Mutating a minibinder against a Rheinheimera DUF4440 protein

The starting design is a helical minibinder of 66 residues, lying across the β-strands of a DUF4440 domain-containing protein from an unclassified Rheinheimera. All structures and binding outcomes here are predicted, and none is measured.

Target: MQFYQHFSLAMLLAAVSNPLWAHGKSSSTEGVNSAVYQSAAGQVVQQFHQALQQGNRDLVLAQLSPSVQIFEGGAVERSRDEYKAHHLDADINYLKQVSSELLEQQIEIIGDVAYAVSRSSQKGEIKGKKIDRTGTESLVLRNIKGQWQIVLVHWS

Starting binder: MKFNEEDEEIYRSALSIIDFLKKMGNISEKDLLKIAELLKKSLIKIFGDEEVMDKIFKLIREKIKQ

Predicted structure:
């Protein structure tokens, strides 16, 4: 399932640099909203991406609802446990070989719901084959009992 | 579907968000339409092409009202 492996790496959306201090740009996104990045929901999105980039399995899973739905390339994981069992290690391994640069991201918070939509540039090499593509990610988050959790992931 | 492959994927991504929110069952139709408008503006900033987004979100709104 080479195609799914490539695309499950929308974790390539690791927004590694912007929230940490930087106004030195590694991404040229219009519409990056610093107030949204300071929000609790925005921090969950950033931690999700940073944890994937770092290979921190527990921290990745901590951002997900137990009932999260994850769609990629016609495949679906229907829970956090399914993602952990079938998909997570492949995502982490891909990011060891393919770098990701966030191109554009928009986050909106509406009451106890939020969404994050983004594009990233994915470049690297797997088993001698070059990867050079643009990926997209859609996230939905909910505030459940004071804690923001990712409830939907769509990678394409 | 009348979209090219790239526009079709944008449509599917937007529909995934809206359909998920609708199935949650606690968001009114009026609030879903407001969220769809915000999402349309967000996707215009990401992909450009306001005309394509108008067409996509006409279909999204129809799905919300079903």
């Amino acid at each position: 399932m080479q195609f799914y492996q490539h695309f499950s790496l929308a974790m390539l959306l690791a927004a590694v640099s912007n929230p940490l201090w930087a106004h030195g740009k590694s991404s040229s996104t219009e519409g990056v909203n610093s107030a949204v990045y300071q929000s609790a929901a925005g921090q969950v999105v950033q931690q999700f991406h940073q944890a994937l980039q770092q290979g921190n399995r527990d921290l990745v899973l901590a951002q997900l609802s137990p009932s999260v739905q994850i769609f990629e390339g016609g495949a679906v994981e229907r829970s956090r446990d399914e993602y952990k069992a079938h998909h997570l290690d492949a995502d982490i391994n891909y990011l060891k070989q393919v770098s990701s640069e966030l191109l554009e991201q928009q986050i909106e918070i509406i009451g106890d719901v939020a969404y994050a939509v983004s594009r990233s540039s994915q470049k690297g090499e797997i088993k001698g084959k070059k990867i050079d593509r643009t990926g997209t990610e859609s996230l939905v988050l909910r505030n459940i009992k004071g804690q923001w959790q990712i409830v939907l992931v769509h990678w394409s | 579907m009348k979209f090219n492959e790239e526009d079709e994927e944008i449509y599917r991504s937007a529909l995934s968000i809206i359909d998920f929110l609708k199935k949650m069952g606690n968001i009114s139709e009026k609030d879903l339409l407001k969220i769809a408008e915000l999402l349309k503006k967000s996707l215009i900033k990401i992909f450009g092409d306001e005309e394509v987004m108008d067409k996509i979100f006409k279909l999204i709104r129809e799905k919300i009202k079903q």

On binder helix 1, I17 and F20 cover a largely hydrophobic patch around target V140, while S16 hydrogen-bonds to target H154. Helix 2 runs over target Y115 and V117, with Q106 and R119 nearby. All mutations are in the binder, and every residue numbered above 66 belongs to the target. Each trial builds on the best design so far, the incumbent, and is compared with it.

Trial 1 is I17V/F20L. Binder I17 touches target S138 and V140, and F20 rests on V140, V151 and L152. The sequence containing I17V/F20L is predicted to bind far more loosely. It has no reliable placement on the target. Both replacements are smaller, so they may leave the hydrophobic patch underfilled. The start remains the incumbent.

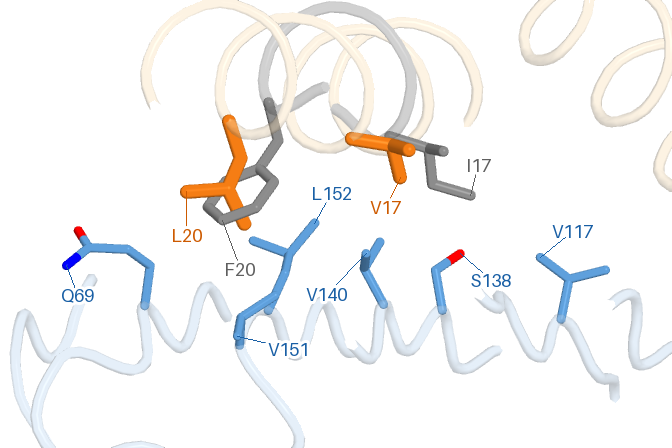
I17V/F20L near target S138, V140, V151 and L152, with old side chains gray, new ones orange and target residues blue. The close-ups each come from a single predicted structure, whose polar contacts are dashed; a bond that most other predictions lack is treated as absent in the text.

Trial 2 is S42V/L43I. S42 touches target Q106 and hydrogen-bonds to Y115, and L43 meets V117. Once these mutations are introduced, the design is a much weaker predicted binder and is dropped. Its position becomes uncertain. Valine lacks the serine hydroxyl, and both new residues are β-branched, which may strain the helix.

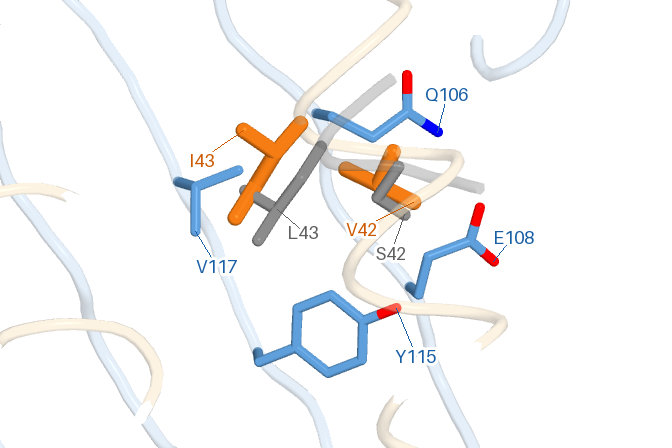
S42V/L43I near target Q106, Y115 and V117.

Trial 3 is F20V/S42H, changing the ring over target V140 and the serine bonded to Y115. Following these mutations, the modelled complex shows severely impaired binding, and the incumbent stays. No dependable bound structure emerges. Valine may be too short for the patch, or histidine too bulky beside Y115.

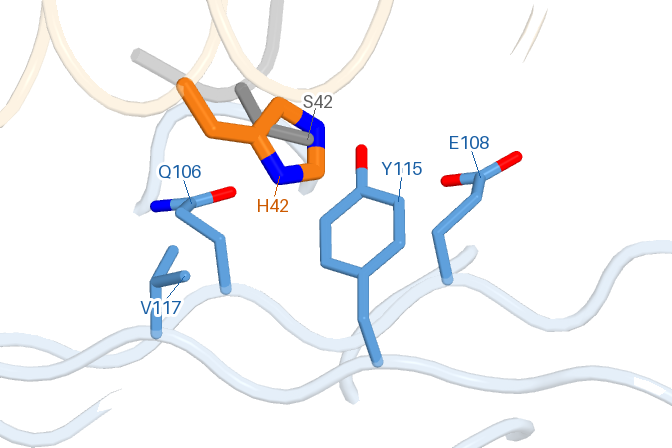
S42H near target Q106, E108 and Y115.

Trial 4 is E9M/L43I. E9 lies against target S156, and L43 against V117. This sequence is computed to bind far more loosely and is discarded. Without a trustworthy placement, contacts cannot show which mutation is responsible.

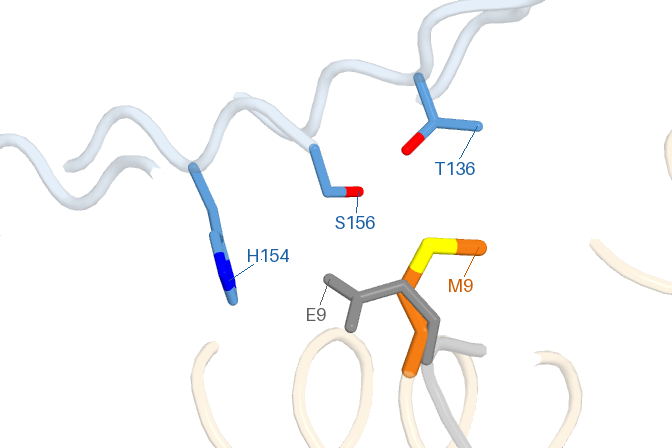
E9M near target T136, H154 and S156.

Trial 5 is S16H/I46Y. S16 hydrogen-bonds to target H154, and I46 nestles among E104, Q106, V117 and R119. With this pair introduced, the binder is predicted to be much weaker, so neither is kept. The binding mode is unresolved. Either new ring could crowd its site.

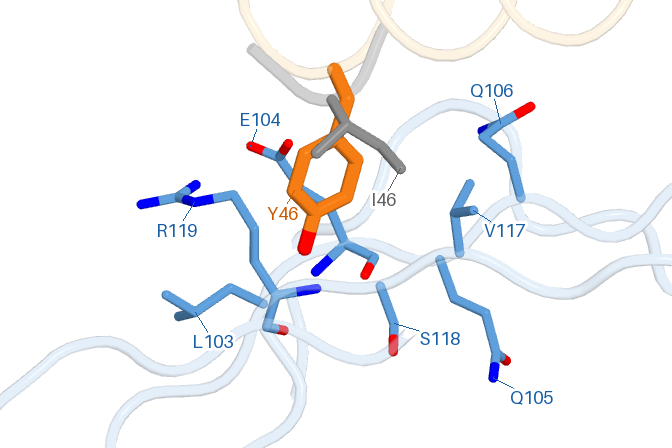
I46Y overlaid on the incumbent's pose, near target E104, Q106, V117 and R119.

Trial 6 is L38R/L43I. L38 touches target I110 and makes a backbone hydrogen bond to Y115, while L43 touches V117. Following the change, the complex shows impaired predicted binding, and the pair is dropped. R38 keeps the leucine's contacts and adds a salt bridge to target E108, but I43 has no stable partner and binder F47 loses T136. The lost packing plausibly outweighs the new charge pair.

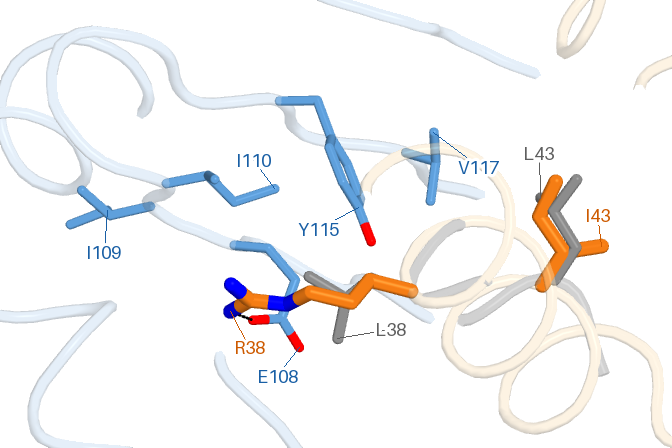
L38R/L43I near target E108, I110, Y115 and V117.

Trial 7 is L43I/F47A. L43 meets target V117, and F47 lies on R119 and T136. The sequence containing both is expected to bind far more loosely and is set aside. It cannot be placed with confidence. Removing the ring while reshaping its neighbour may loosen this end of helix 2.

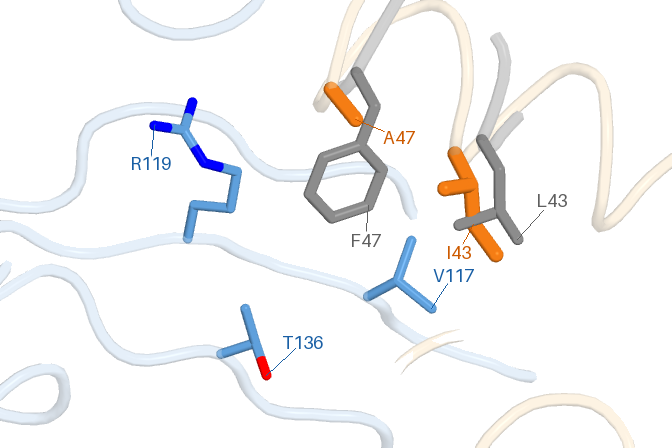
L43I/F47A near target V117, R119 and T136.

Trial 8 is I17F/I27V. I17 sits on target S138 and V140, while loop residue I27 only grazes V113. Once mutated, the design becomes a much weaker predicted binder, leaving the start as incumbent. No clear pose survives. Phenylalanine may overfill the site at 17, though the loop mutation could also contribute.

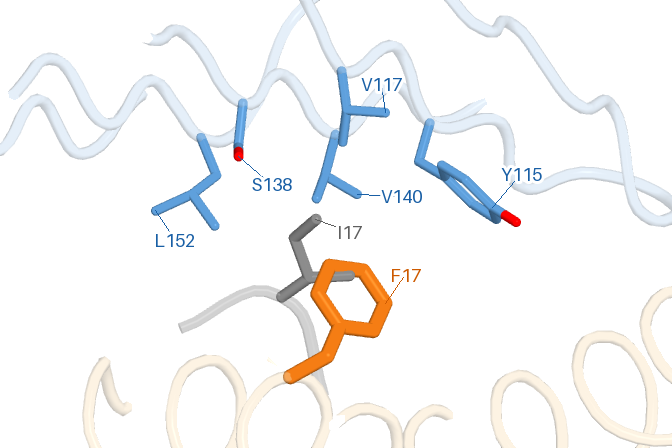
I17F near target Y115, S138 and V140.

Trial 9 is S42D/F47H. S42 contacts target Q106 and Y115, and F47 contacts R119 and T136. Following S42D/F47H, the modelled complex shows improved binding, and this becomes the incumbent. D42 keeps the hydrogen bond to Y115 and also touches E108, despite their like charges. H47 retains only R119. Elsewhere, binder S13 gains H154, M24 gains V113, and L38 shifts from I110 to E108. A carboxylate may accept the tyrosine's hydrogen bond better than serine does, but neither mutation is tested alone.

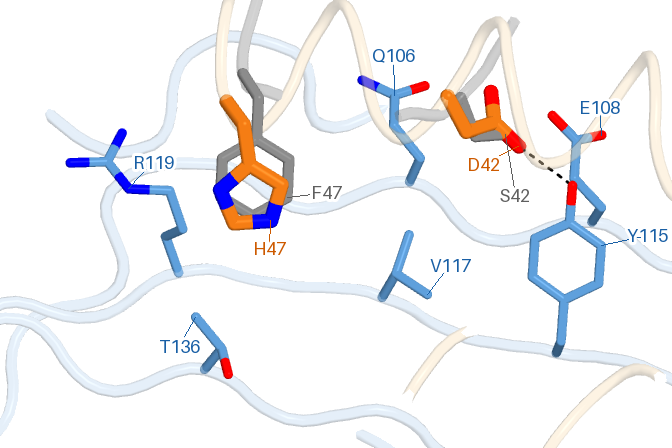
S42D/F47H near target Q106, E108, Y115 and R119.

Trial 10 is L39I/L43M. L39 leans on target Y115 and makes a backbone hydrogen bond to it, and L43 touches V117. The resulting sequence is predicted to bind far more loosely and is not kept. Its placement is unreliable. Both replacements are hydrophobic, which suggests that shape matters at one or both sites.

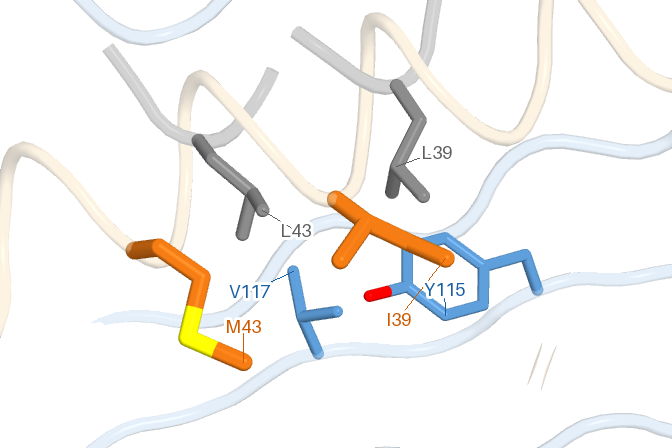
L39I/L43M near target Y115 and V117.

Trial 11 is S13G/R61E. In the incumbent, S13 hydrogen-bonds to target S138 and touches H154, while R61 on helix 3 has no lasting target contact. Once these are introduced, the design is a tighter predicted binder, and both carry forward. G13 just brushes S138 and H154, and E61 stays unengaged. Binder L39 gains V117 and K45 loses Q106. The contacts do not readily explain the gain, although glycine might let the helix settle closer.

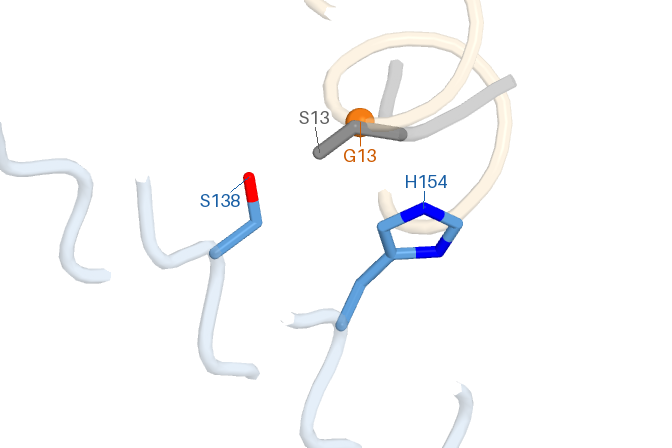
S13G near target S138 and H154.

Trial 12 is F20I/M24Y. F20 covers target V140, V151 and L152, and M24 lies along R142. Following this pair, computed binding is greatly impaired, and the incumbent stands. The new residues keep those partners, and binder L21 gains I110 and V113. However, S16 leaves H154 for L152, giving up its hydrogen bond, and L39 loses its backbone bond to Y115. The altered shapes probably shift the binder enough to disturb distant contacts.

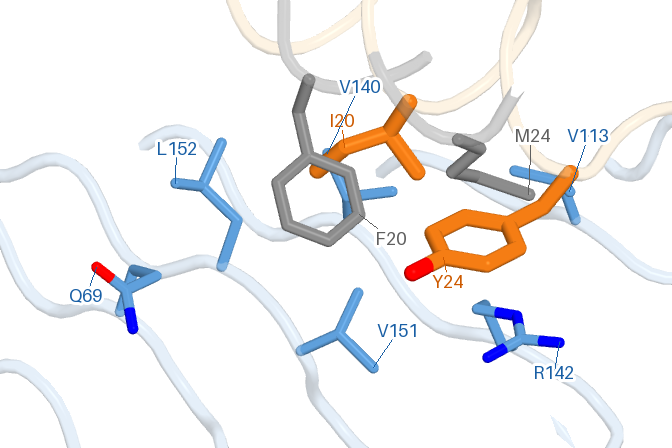
F20I/M24Y near target V140, R142, V151 and L152.

Trial 13 is L39V/I46Y. L39 engages target Y115 and V117, and I46 meets E104, Q106, V117 and R119. The sequence carrying both is modelled as binding far more loosely and is dropped. There is no credible pose to inspect. Valine may leave a gap, or tyrosine may be too large.

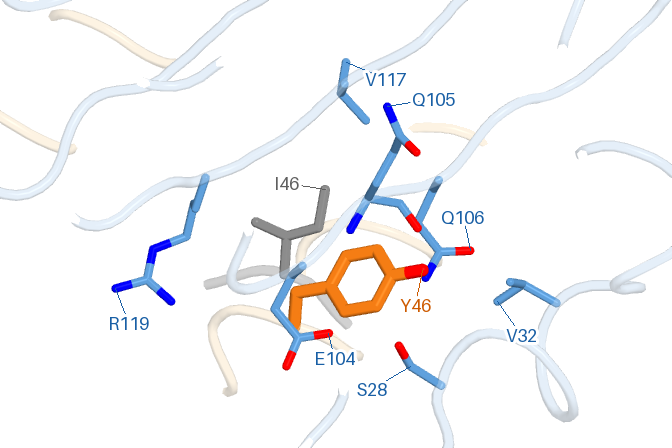
I46Y superposed on the incumbent's pose, with target E104, Q106, V117 and R119.

Trial 14 is R12F/D42E. R12 skims target H154, while D42 touches Q106 and E108 and hydrogen-bonds to Y115. With these in place, the binder is expected to be much weaker, and neither is retained. Its position is undetermined. The longer glutamate could miss Y115 or press its charge toward E108, but R12F may share the blame.

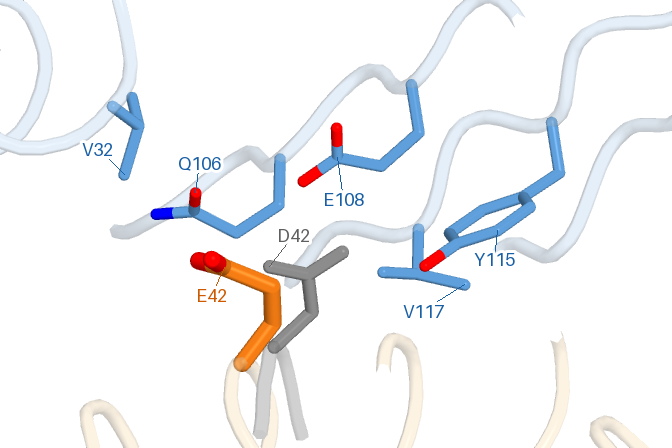
D42E overlaid on the incumbent's pose, near target Q106, E108 and Y115.

Trial 15 is S16L/I27F. S16 hydrogen-bonds to target H154, and I27 has no consistent target contact. Following S16L/I27F, the complex shows improved predicted binding, making this the incumbent. L16 lies against F71 and H154, and F27 reaches I110. Binder E9 now hydrogen-bonds to H154, F20 gains R142 and L21 gains V113, while L39 loses V117. Together the mutations likely bury more hydrophobic surface while H154 keeps a polar partner.

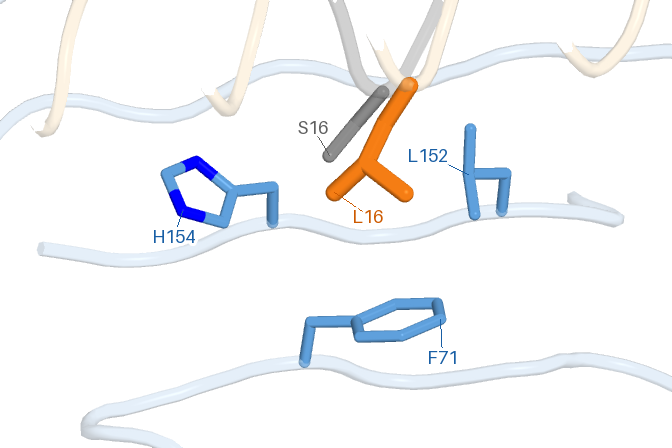
S16L near target F71, L152 and H154.

Trial 16 is E9Q/L16Y. E9 hydrogen-bonds to target H154 and touches S156, and L16 meets F71 and H154. This sequence is predicted to bind with about unchanged tightness, so the incumbent stays. Q9 preserves the hydrogen bond, and Y16 keeps the leucine's partners and adds L152. Hydrogen bonding may matter more than charge at 9, and position 16 seems to have room for a ring.

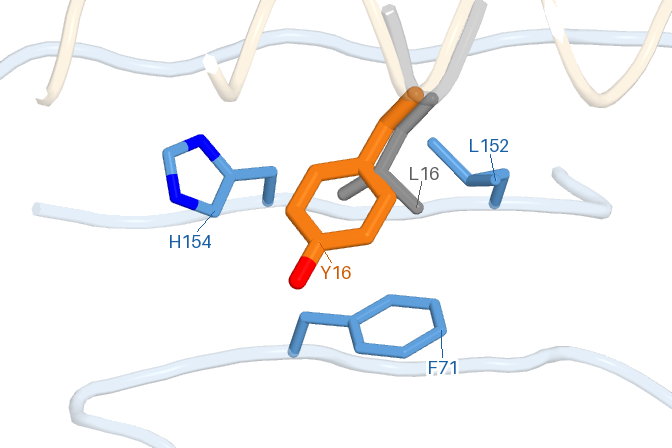
L16Y near target F71, L152 and H154.

Trial 17 is R12E/L38K. R12 makes only glancing contact with target H154, and L38 rests on E108. Once both are introduced, the modelled binder is neither appreciably tighter nor weaker, and they are not adopted. E12 settles against H154, and K38 forms a salt bridge with E108. The cost of stripping water from these charges may cancel the benefit.

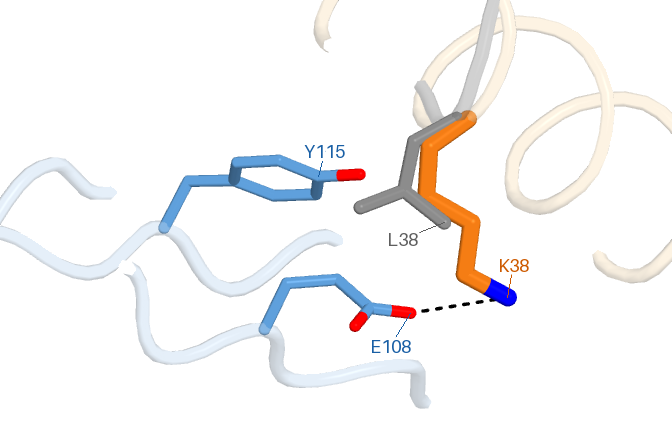
L38K near target E108 and Y115.

Trial 18 is L38K/I46F. L38 touches target E108, while I46 contacts E104, Q106, V117, S118 and R119, with a backbone hydrogen bond to R119. Following these mutations, the complex shows impaired computed binding, and the incumbent remains. K38 touches E108 without a salt bridge. F46 adds Q105, and its backbone bond moves to E104. Since L38K was tolerated alongside R12E, suspicion falls on the ring displacing the helix end, though this is not isolated.

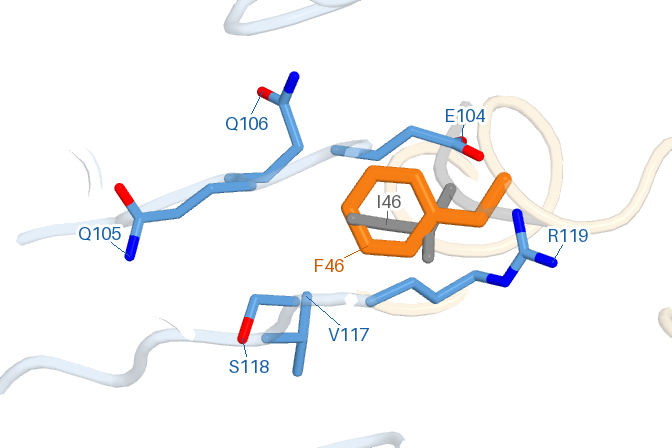
I46F near target E104, Q105, Q106 and R119.

The best design overall comes from trial 15. It carries S13G/S16L/I27F/S42D/F47H/R61E, has a confidently modelled interface, and is predicted to bind far better than the start.

Final binder: MKFNEEDEEIYRGALLIIDFLKKMGNFSEKDLLKIAELLKKDLIKIHGDEEVMDKIFKLIEEKIKQ

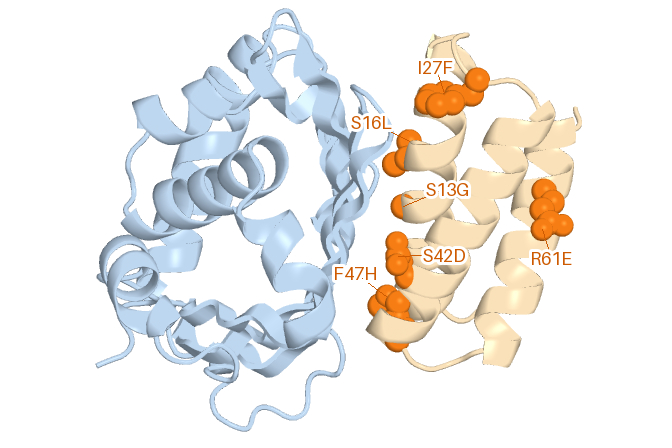
The final complex, with the target pale blue, the binder pale orange and side chains that differ from the start as orange spheres.

For this target, the predictions favor a closely fitted hydrophobic centre. That means binder I17 and F20 over target V140, M24 against V113 and R142, I35 on I110, and L39, L43 and I46 along Y115 and V117. At the edges they favor leucine or tyrosine at 16 against target F71 and H154, phenylalanine at 27 on I110, and a small residue at 13. The preferred polar residues are aspartate at 42, bonding to target Y115, and glutamate or glutamine at 9, bonding to H154.

The predictions argue against resizing binder positions 17 and 20, β-branched residues at 39 and 43, aromatic rings at 46, and valine, histidine or glutamate at 42. Designs with a salt bridge from position 38 to target E108 show no predicted gain. Because every trial changes two residues, these preferences are inferred from pairs of mutations.